# Designing a minibinder against a MerR family regulator

A leucine at the tip of a helix marks this site on a MerR family transcriptional regulator from Gammaproteobacteria. The starting design, an 85-residue minibinder, surrounds it with nonpolar side chains and hydrogen bonds to its backbone.

Target sequence: MQTAKLDEIITGILEEDERFSLGDLCRACCLPAEQLLEMVDEGIIEPLDYQQTTTAWQFAGNSVVRVRTVIRLQQDLGINLAGAALAVELLDEIKVLRGSLRRGEHDH

Starting binder: MSEEEYKILRSLTLQVILALASGSNVKISKKAREKLKKEFKEAKELAKKRKLNSEYEEALDEAIEEVEKMPEGKNDFLLDIKESI

Predicted starting complex, target first:
Amino acid sequence: MQTAKLDEIITGILEEDERFSLGDLCRACCLPAEQLLEMVDEGIIEPLDYQQTTTAWQFAGNSVVRVRTVIRLQQDLGINLAGAALAVELLDEIKVLRGSLRRGEHDH
Amino acid sequence: MSEEEYKILRSLTLQVILALASGSNVKISKKAREKLKKEFKEAKELAKKRKLNSEYEEALDEAIEEVEKMPEGKNDFLLDIKESI
Repeated sequence: MQTAKLDEIITGILEEDERFSLGDLCRACCLPAEQLLEMVDEGIIEPLDYQQTTTAWQFAGNSVVRVRTVIRLQQDLGINLAGAALAVELLDEIKVLRGSLRRGEHDH
Repeated sequence: MSEEEYKILRSLTLQVILALASGSNVKISKKAREKLKKEFKEAKELAKKRKLNSEYEEALDEAIEEVEKMPEGKNDFLLDIKESI
């Protein structure tokens, strides 16, 4: 029991502990900082602490996947940034619902 | 939610993405067209069977029409999205 909970916490911490500066995201996604800042403005990605300066911002590791998905929506489907932000939110939500479905409402 | 409700929701999510791509010159693969049309048609029948609001069937008809009119090419990204969800 405690071991299963601990494994779950450790997995979550490792994903969040993969932190990227804005510069790291630029390099990982091959994008200029201006485009990433637009994605922050759209709520596509969020720094862990908005109150820091942009050079001190840190992003969770899943931010790379979200940015890459948005880029593909724009490049492969011609969807503008605001539309891509909506699409990513819908995709996130449907994936959560699929996960809940497969666990069978599980554990109430 | 049931598997049927999930399939309808997945199809409506894909329909929204198609609508956002409207006006783009996306050229979908023959395989993507066939699989997406099947997805939307199955969801439409489920919505009809469950007697859902007619707006659900209308949205799925729009998705079918959009997929039919898209020119044929090599783009599989919409299919990739469908299979990811």

That leucine is the target's L77. Beyond it, the binder's first and fourth helices cover a mostly hydrophobic strip running from target I79 to L101. All structures and binding effects here come from computation, not measurement. Each design introduces replacements into the binder of the best design so far.

## The hydrophobic strip

The first design changes L to F at position 20, which rests on target I79 and G83, and I to E at position 81, which meets target L91. The pair is predicted to destabilize the complex greatly, and no reliable pose emerges. The ring may be too bulky, or the carboxylate costly to bury against a leucine.

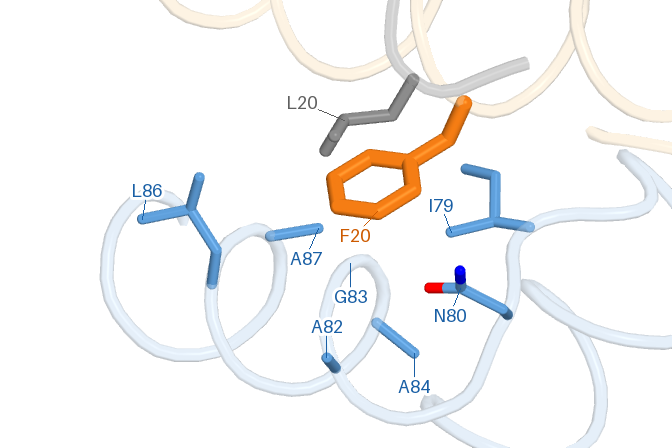
L to F at position 20 beside target I79, G83 and A87, with the old side chain gray, the new one orange and target residues blue. Dashes in these pictures mark polar contacts in a single prediction; some don't hold up in repeat predictions, and the text doesn't count them.

Next come Y to F at position 6, V to H at 16 and L to Y at 78. The tyrosine lies across target I94, R98 and L101, the valine on target L90 and the leucine on target L77. A large destabilization is predicted, with the binder's placement uncertain. Adding polar groups at hydrophobic contacts could explain it, though the lost hydroxyl may also matter.

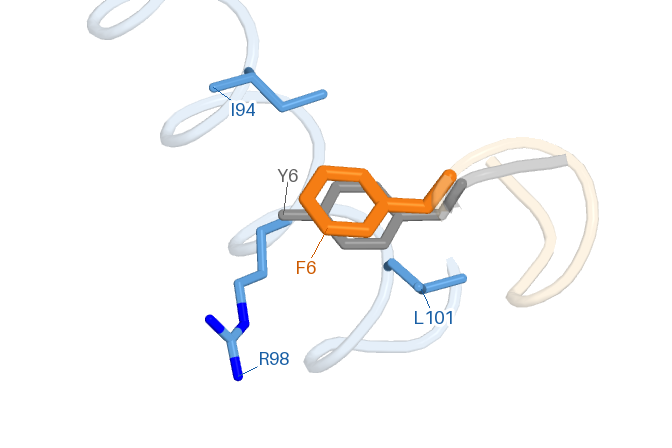
Y to F at position 6, with target I94, R98 and L101.

The third design combines E to N at position 3, Y to A at 6 and N to L at 75. Binder E3 joins Y6 against target L101, while binder N75 hydrogen bonds to the backbone of target D76. These replacements are predicted to destabilize the complex severely. No dependable structure shows why, but alanine lacks the ring's packing surface and a leucine side chain cannot make that hydrogen bond.

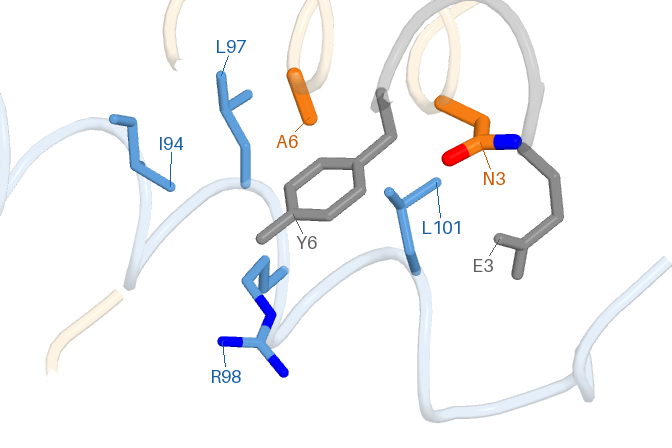
Y to A at position 6 and E to N at 3, near target I94, L97, R98 and L101.

Another design takes Y to H at position 6, L to G at 9, F to Y at 77 and E to Y at 83. Binder Y6 and L9 share target I94, binder F77 nestles among target R72, L73, D76 and L77, and binder E83 grazes target R98. The modelled complex is far less stable and has no convincing arrangement. Glycine may loosen the first helix, but any of the four could contribute.

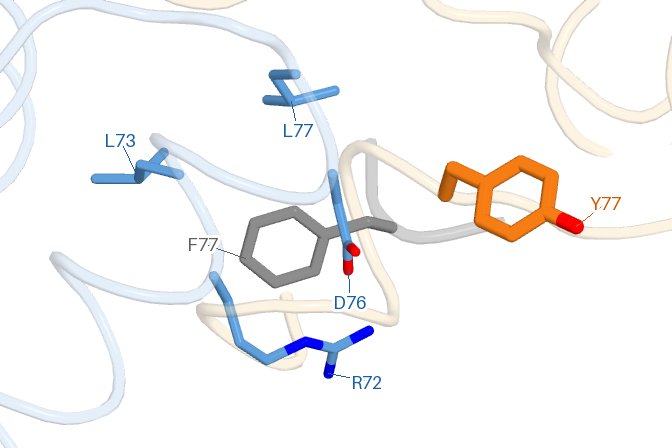
F to Y at position 77, among target R72, L73, D76 and L77.

The fifth design has S to T at position 2, Y to P at 6 and I to A at 81. The serine skims target L101 beside the tyrosine's patch, and the isoleucine covers target L91. The prediction is a strong destabilization, without a trustworthy pose. Proline probably disturbs the helix, while alanine offers less hydrophobic surface.

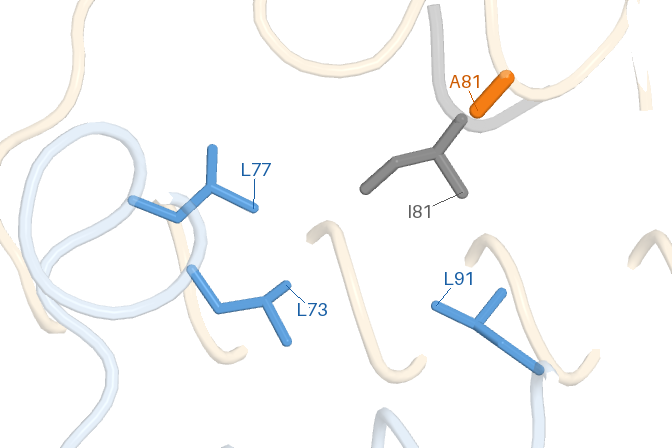
I to A at position 81, with target L73, L77 and L91.

L to I at position 9 and L to A at 20 alter the leucines lying on target I94 and on target I79 and G83, respectively. Together they are predicted to destabilize the complex sharply. Binder I9 only brushes target I94 and L97, and binder A20 keeps target I79 but loses G83. Thinner packing is the likely cause, even though binder R10 now reaches target I94.

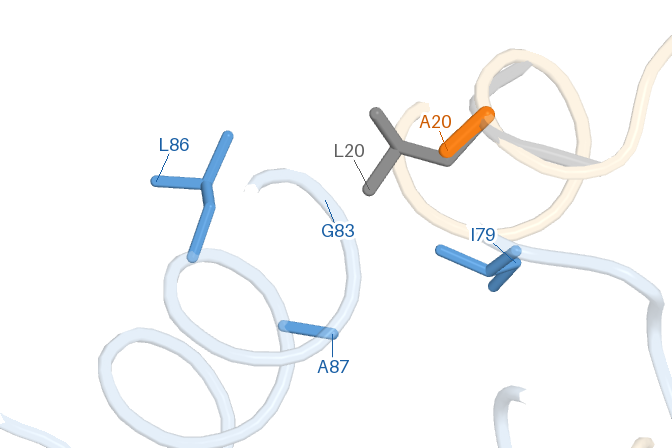
L to A at position 20, facing target I79, G83, L86 and A87.

The seventh design changes M to V at position 1, L to V at 20 and A to P at 21. The methionine touches target L97, and the other two together cover target L77, I79 and G83. Computed stability falls steeply, and the contacts cannot be trusted. Valine's shorter reach and proline's missing backbone NH plausibly spoil this end of the first helix.

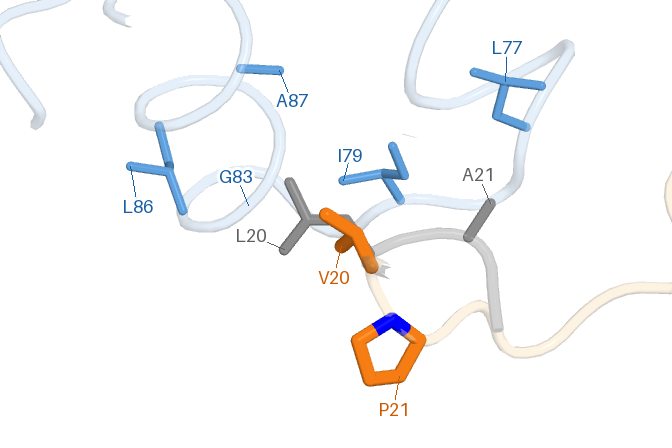
L to V at position 20 and A to P at 21, beside target L77, I79 and G83.

Y to G at position 6, the ring over target I94, R98 and L101, is paired with T to Y at 13, which lightly meets target L90, L91 and I94. This is predicted to destabilize the complex heavily, leaving no clear binding mode. Losing one ring could leave a gap, and adding the other could crowd the interface. The starting binder remains the best design so far.

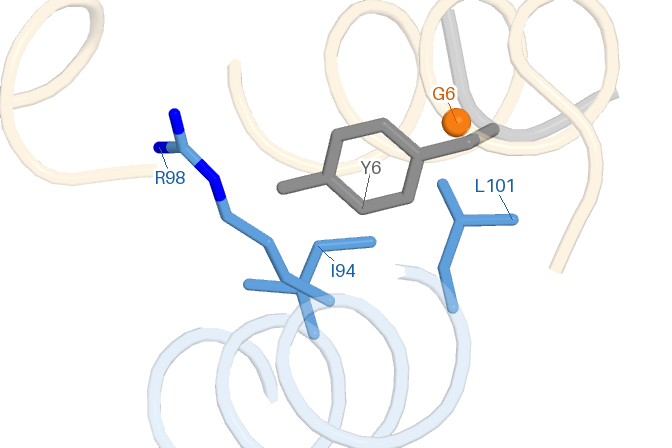
Y to G at position 6, opposite target I94, R98 and L101.

## Around target R72 and L77

The ninth design carries K to E at position 30, A to G at 63 and D to Q at 80. The first two have no lasting target contact, and the aspartate just reaches target R72. The set is predicted to stabilize the complex, and all three replacements are carried forward. Binder Q80 hydrogen bonds to target R72, while binder E3 now sits near the like-charged target E105. Glutamine's extra reach is a plausible explanation, though it is not tested alone.

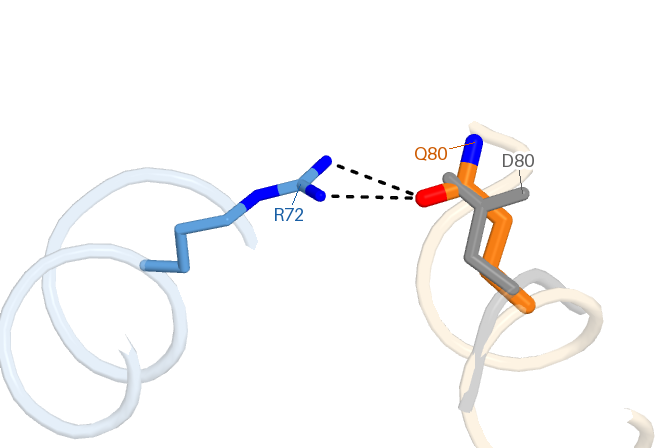
D to Q at position 80, with target R72.

Then come M to R at position 1, which lies on target L97, and V to L at 26 and L to F at 78, both on target L77. The complex is predicted to be much less stable. Binder R1 makes no steady contact, while L26 and F78 stay on target L77, and binder R10 and T13 settle against target I94. The lost terminal packing, or crowding by the larger side chains, may outweigh those gains.

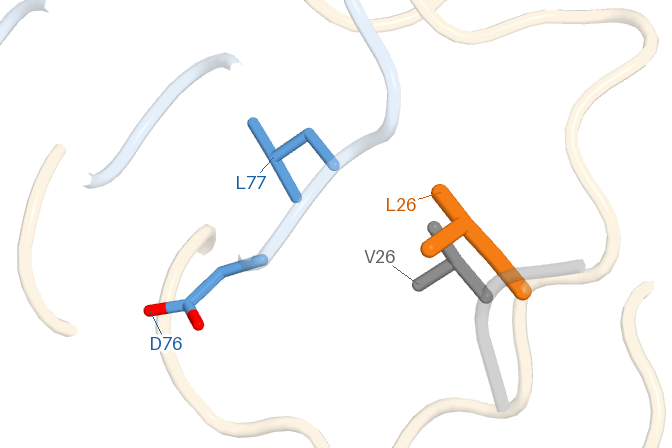
V to L at position 26, beside target D76 and L77.

The next design changes V to A at position 26, against target L77, and Q to E at 80, the hydrogen-bond partner of target R72. Stabilization is predicted, making this the best design so far. Binder A26 still touches target L77, and binder E80 forms a salt bridge with target R72. Binder L20 and N75 add packing on target L86 and D76, respectively, while binder I85 loses a backbone hydrogen bond to target R98. Glutamate probably helps by combining glutamine's length with a complementary charge.

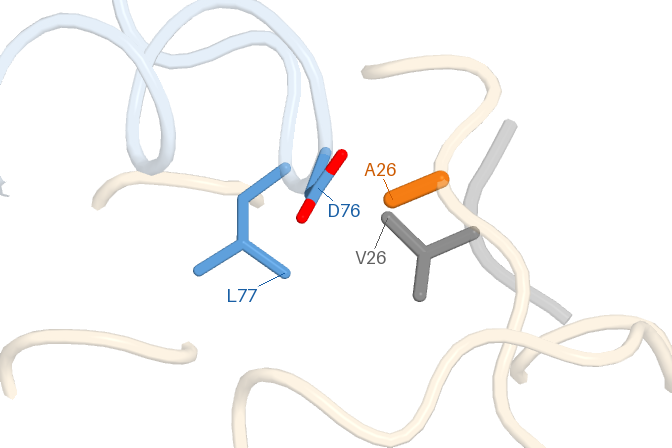
V to A at position 26, beside target D76 and L77.

A to V at position 26 and G to A at 63 restore two starting residues, the first at the contact with target L77 and the second away from the interface. Predicted stability is essentially unchanged, and neither is kept. Valine meets the same leucine, although the added packing on target L86 and D76 disappears. Unless the two reversions offset each other, this points to binder E80 as the source of the preceding gain.

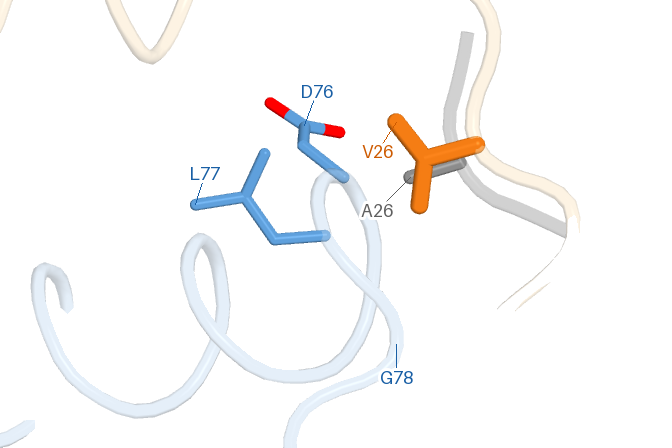
A to V at position 26, with target D76, L77 and G78.

In the following design, E to G at position 3 removes the acid near target E105, and A to V at 21 enlarges a side chain touching target L77 and I79. The combination is predicted to destabilize the complex. Binder G3 grazes target L101 and V21 keeps alanine's partners, but binder L20 loses target L86. Valine may nudge its neighbour aside, or glycine may fray the helix.

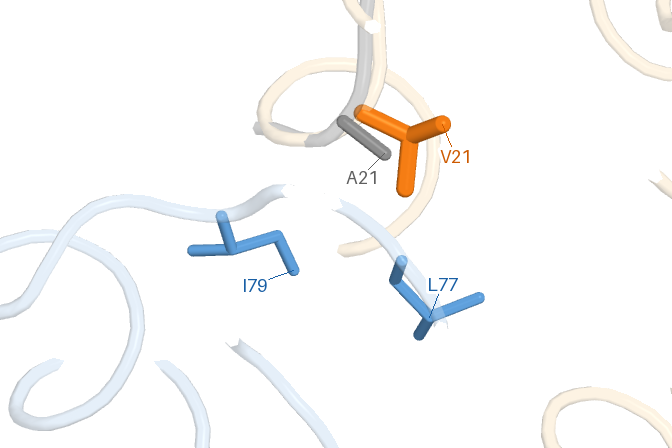
A to V at position 21, against target L77 and I79.

## The binder's termini and outer surface

Four replacements come together here: V to L at position 16, L to S at 20, S to Q at 84 and I to H at 85. The valine contacts target L90, and the leucine target I79, G83 and L86. The serine has a backbone hydrogen bond with target R98, and the isoleucine rests on target L91, I94 and K95. A large loss of stability is predicted. The binder adopts a different pose, with its L16 on target L86 and L90 but the other three disengaged. Trading hydrophobic anchors for polar residues probably drives the shift.

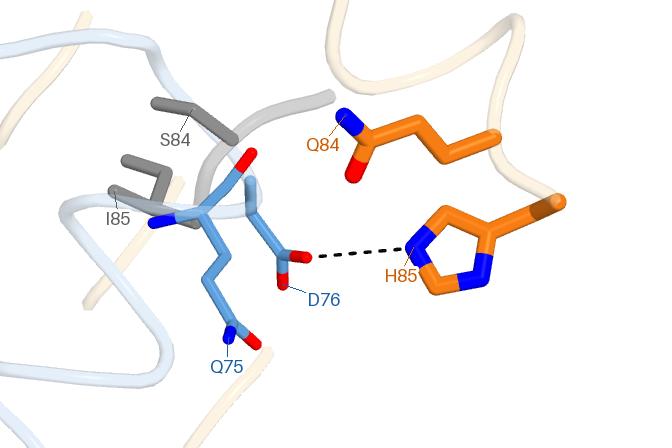
I to H at position 85 and S to Q at 84, with target Q75 and D76.

Another design brings M to P at position 1, E to I at 3, T to V at 13 and K to P at 74. By now the methionine only skims target L97 and L101, and the glutamate lies near target E105. The threonine brushes target L90, L91 and I94, and the lysine has no regular partner. These replacements are predicted to stabilize the complex, and all are kept.

Binder P1 lies against target L97 and makes a backbone-to-backbone hydrogen bond with target R102. Binder I3 lightly touches target L101, and binder V13 packs against target L90. Binder R10 and I17 gain packing as its L9, L20 and N75 lose some. Relief of charge repulsion, a better hydrophobic match and stiffer loops could each contribute.

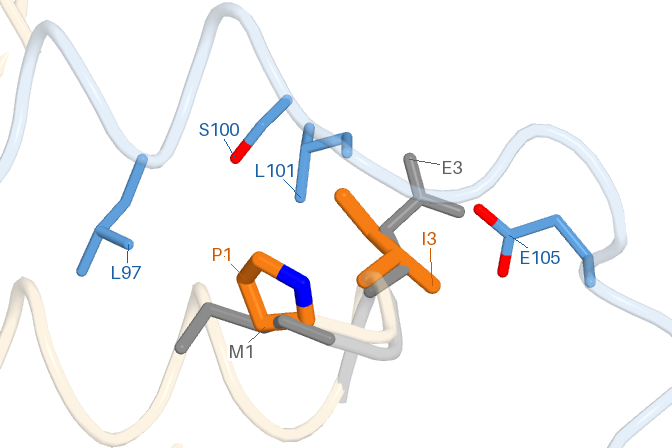
M to P at position 1 and E to I at 3, near target L97, S100, L101 and E105.

N to G at position 25, in a loop, and S to K at 54, in the third helix, replace residues with no persistent target contact. The modelled complex is about as stable as before, so neither is adopted. The new residues also stay clear of the target, which probably explains the indifference.

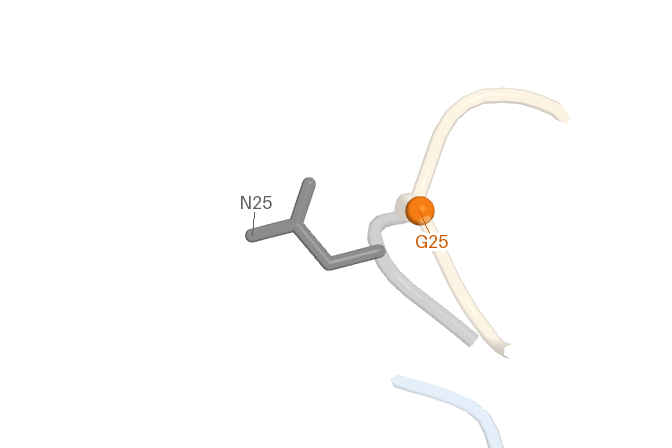
N to G at position 25, with no target residue close enough to draw.

## The whole interface

The best design overall comes from the fifteenth set of replacements and is predicted to form a far more stable complex than the start. It differs from the start by P1, I3, V13, A26, E30, G63, P74 and E80.

Final binder: PSIEEYKILRSLVLQVILALASGSNAKISEKAREKLKKEFKEAKELAKKRKLNSEYEEALDEGIEEVEKMPEGPNDFLLEIKESI

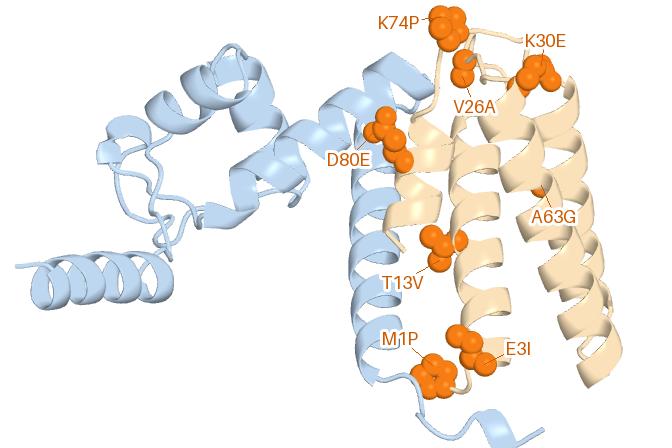
The final complex, with the target pale blue, the binder pale orange and side chains that differ from the start as orange spheres.

The predictions favor continuous nonpolar cover along the target's strip: binder Y6 over target I94 to L101, binder V13 and V16 on target L90, binder I17, I81 and I85 around target L91, and binder L20 at target I79 and G83. Every design replacing binder Y6 or L20 is predicted to be much less stable, although each carries other replacements too.

Around target L77, they favor small side chains at binder positions 21 and 26 alongside F77 and L78, with binder S24 and N75 hydrogen bonding to the target backbone. At the edges, they favor glutamate at position 80 facing target R72 and nonpolar residues at positions 1 and 3 near target L97 and L101. They argue against polar groups on the hydrophobic anchors, extra bulk around target L77, and glycine or proline within the first helix.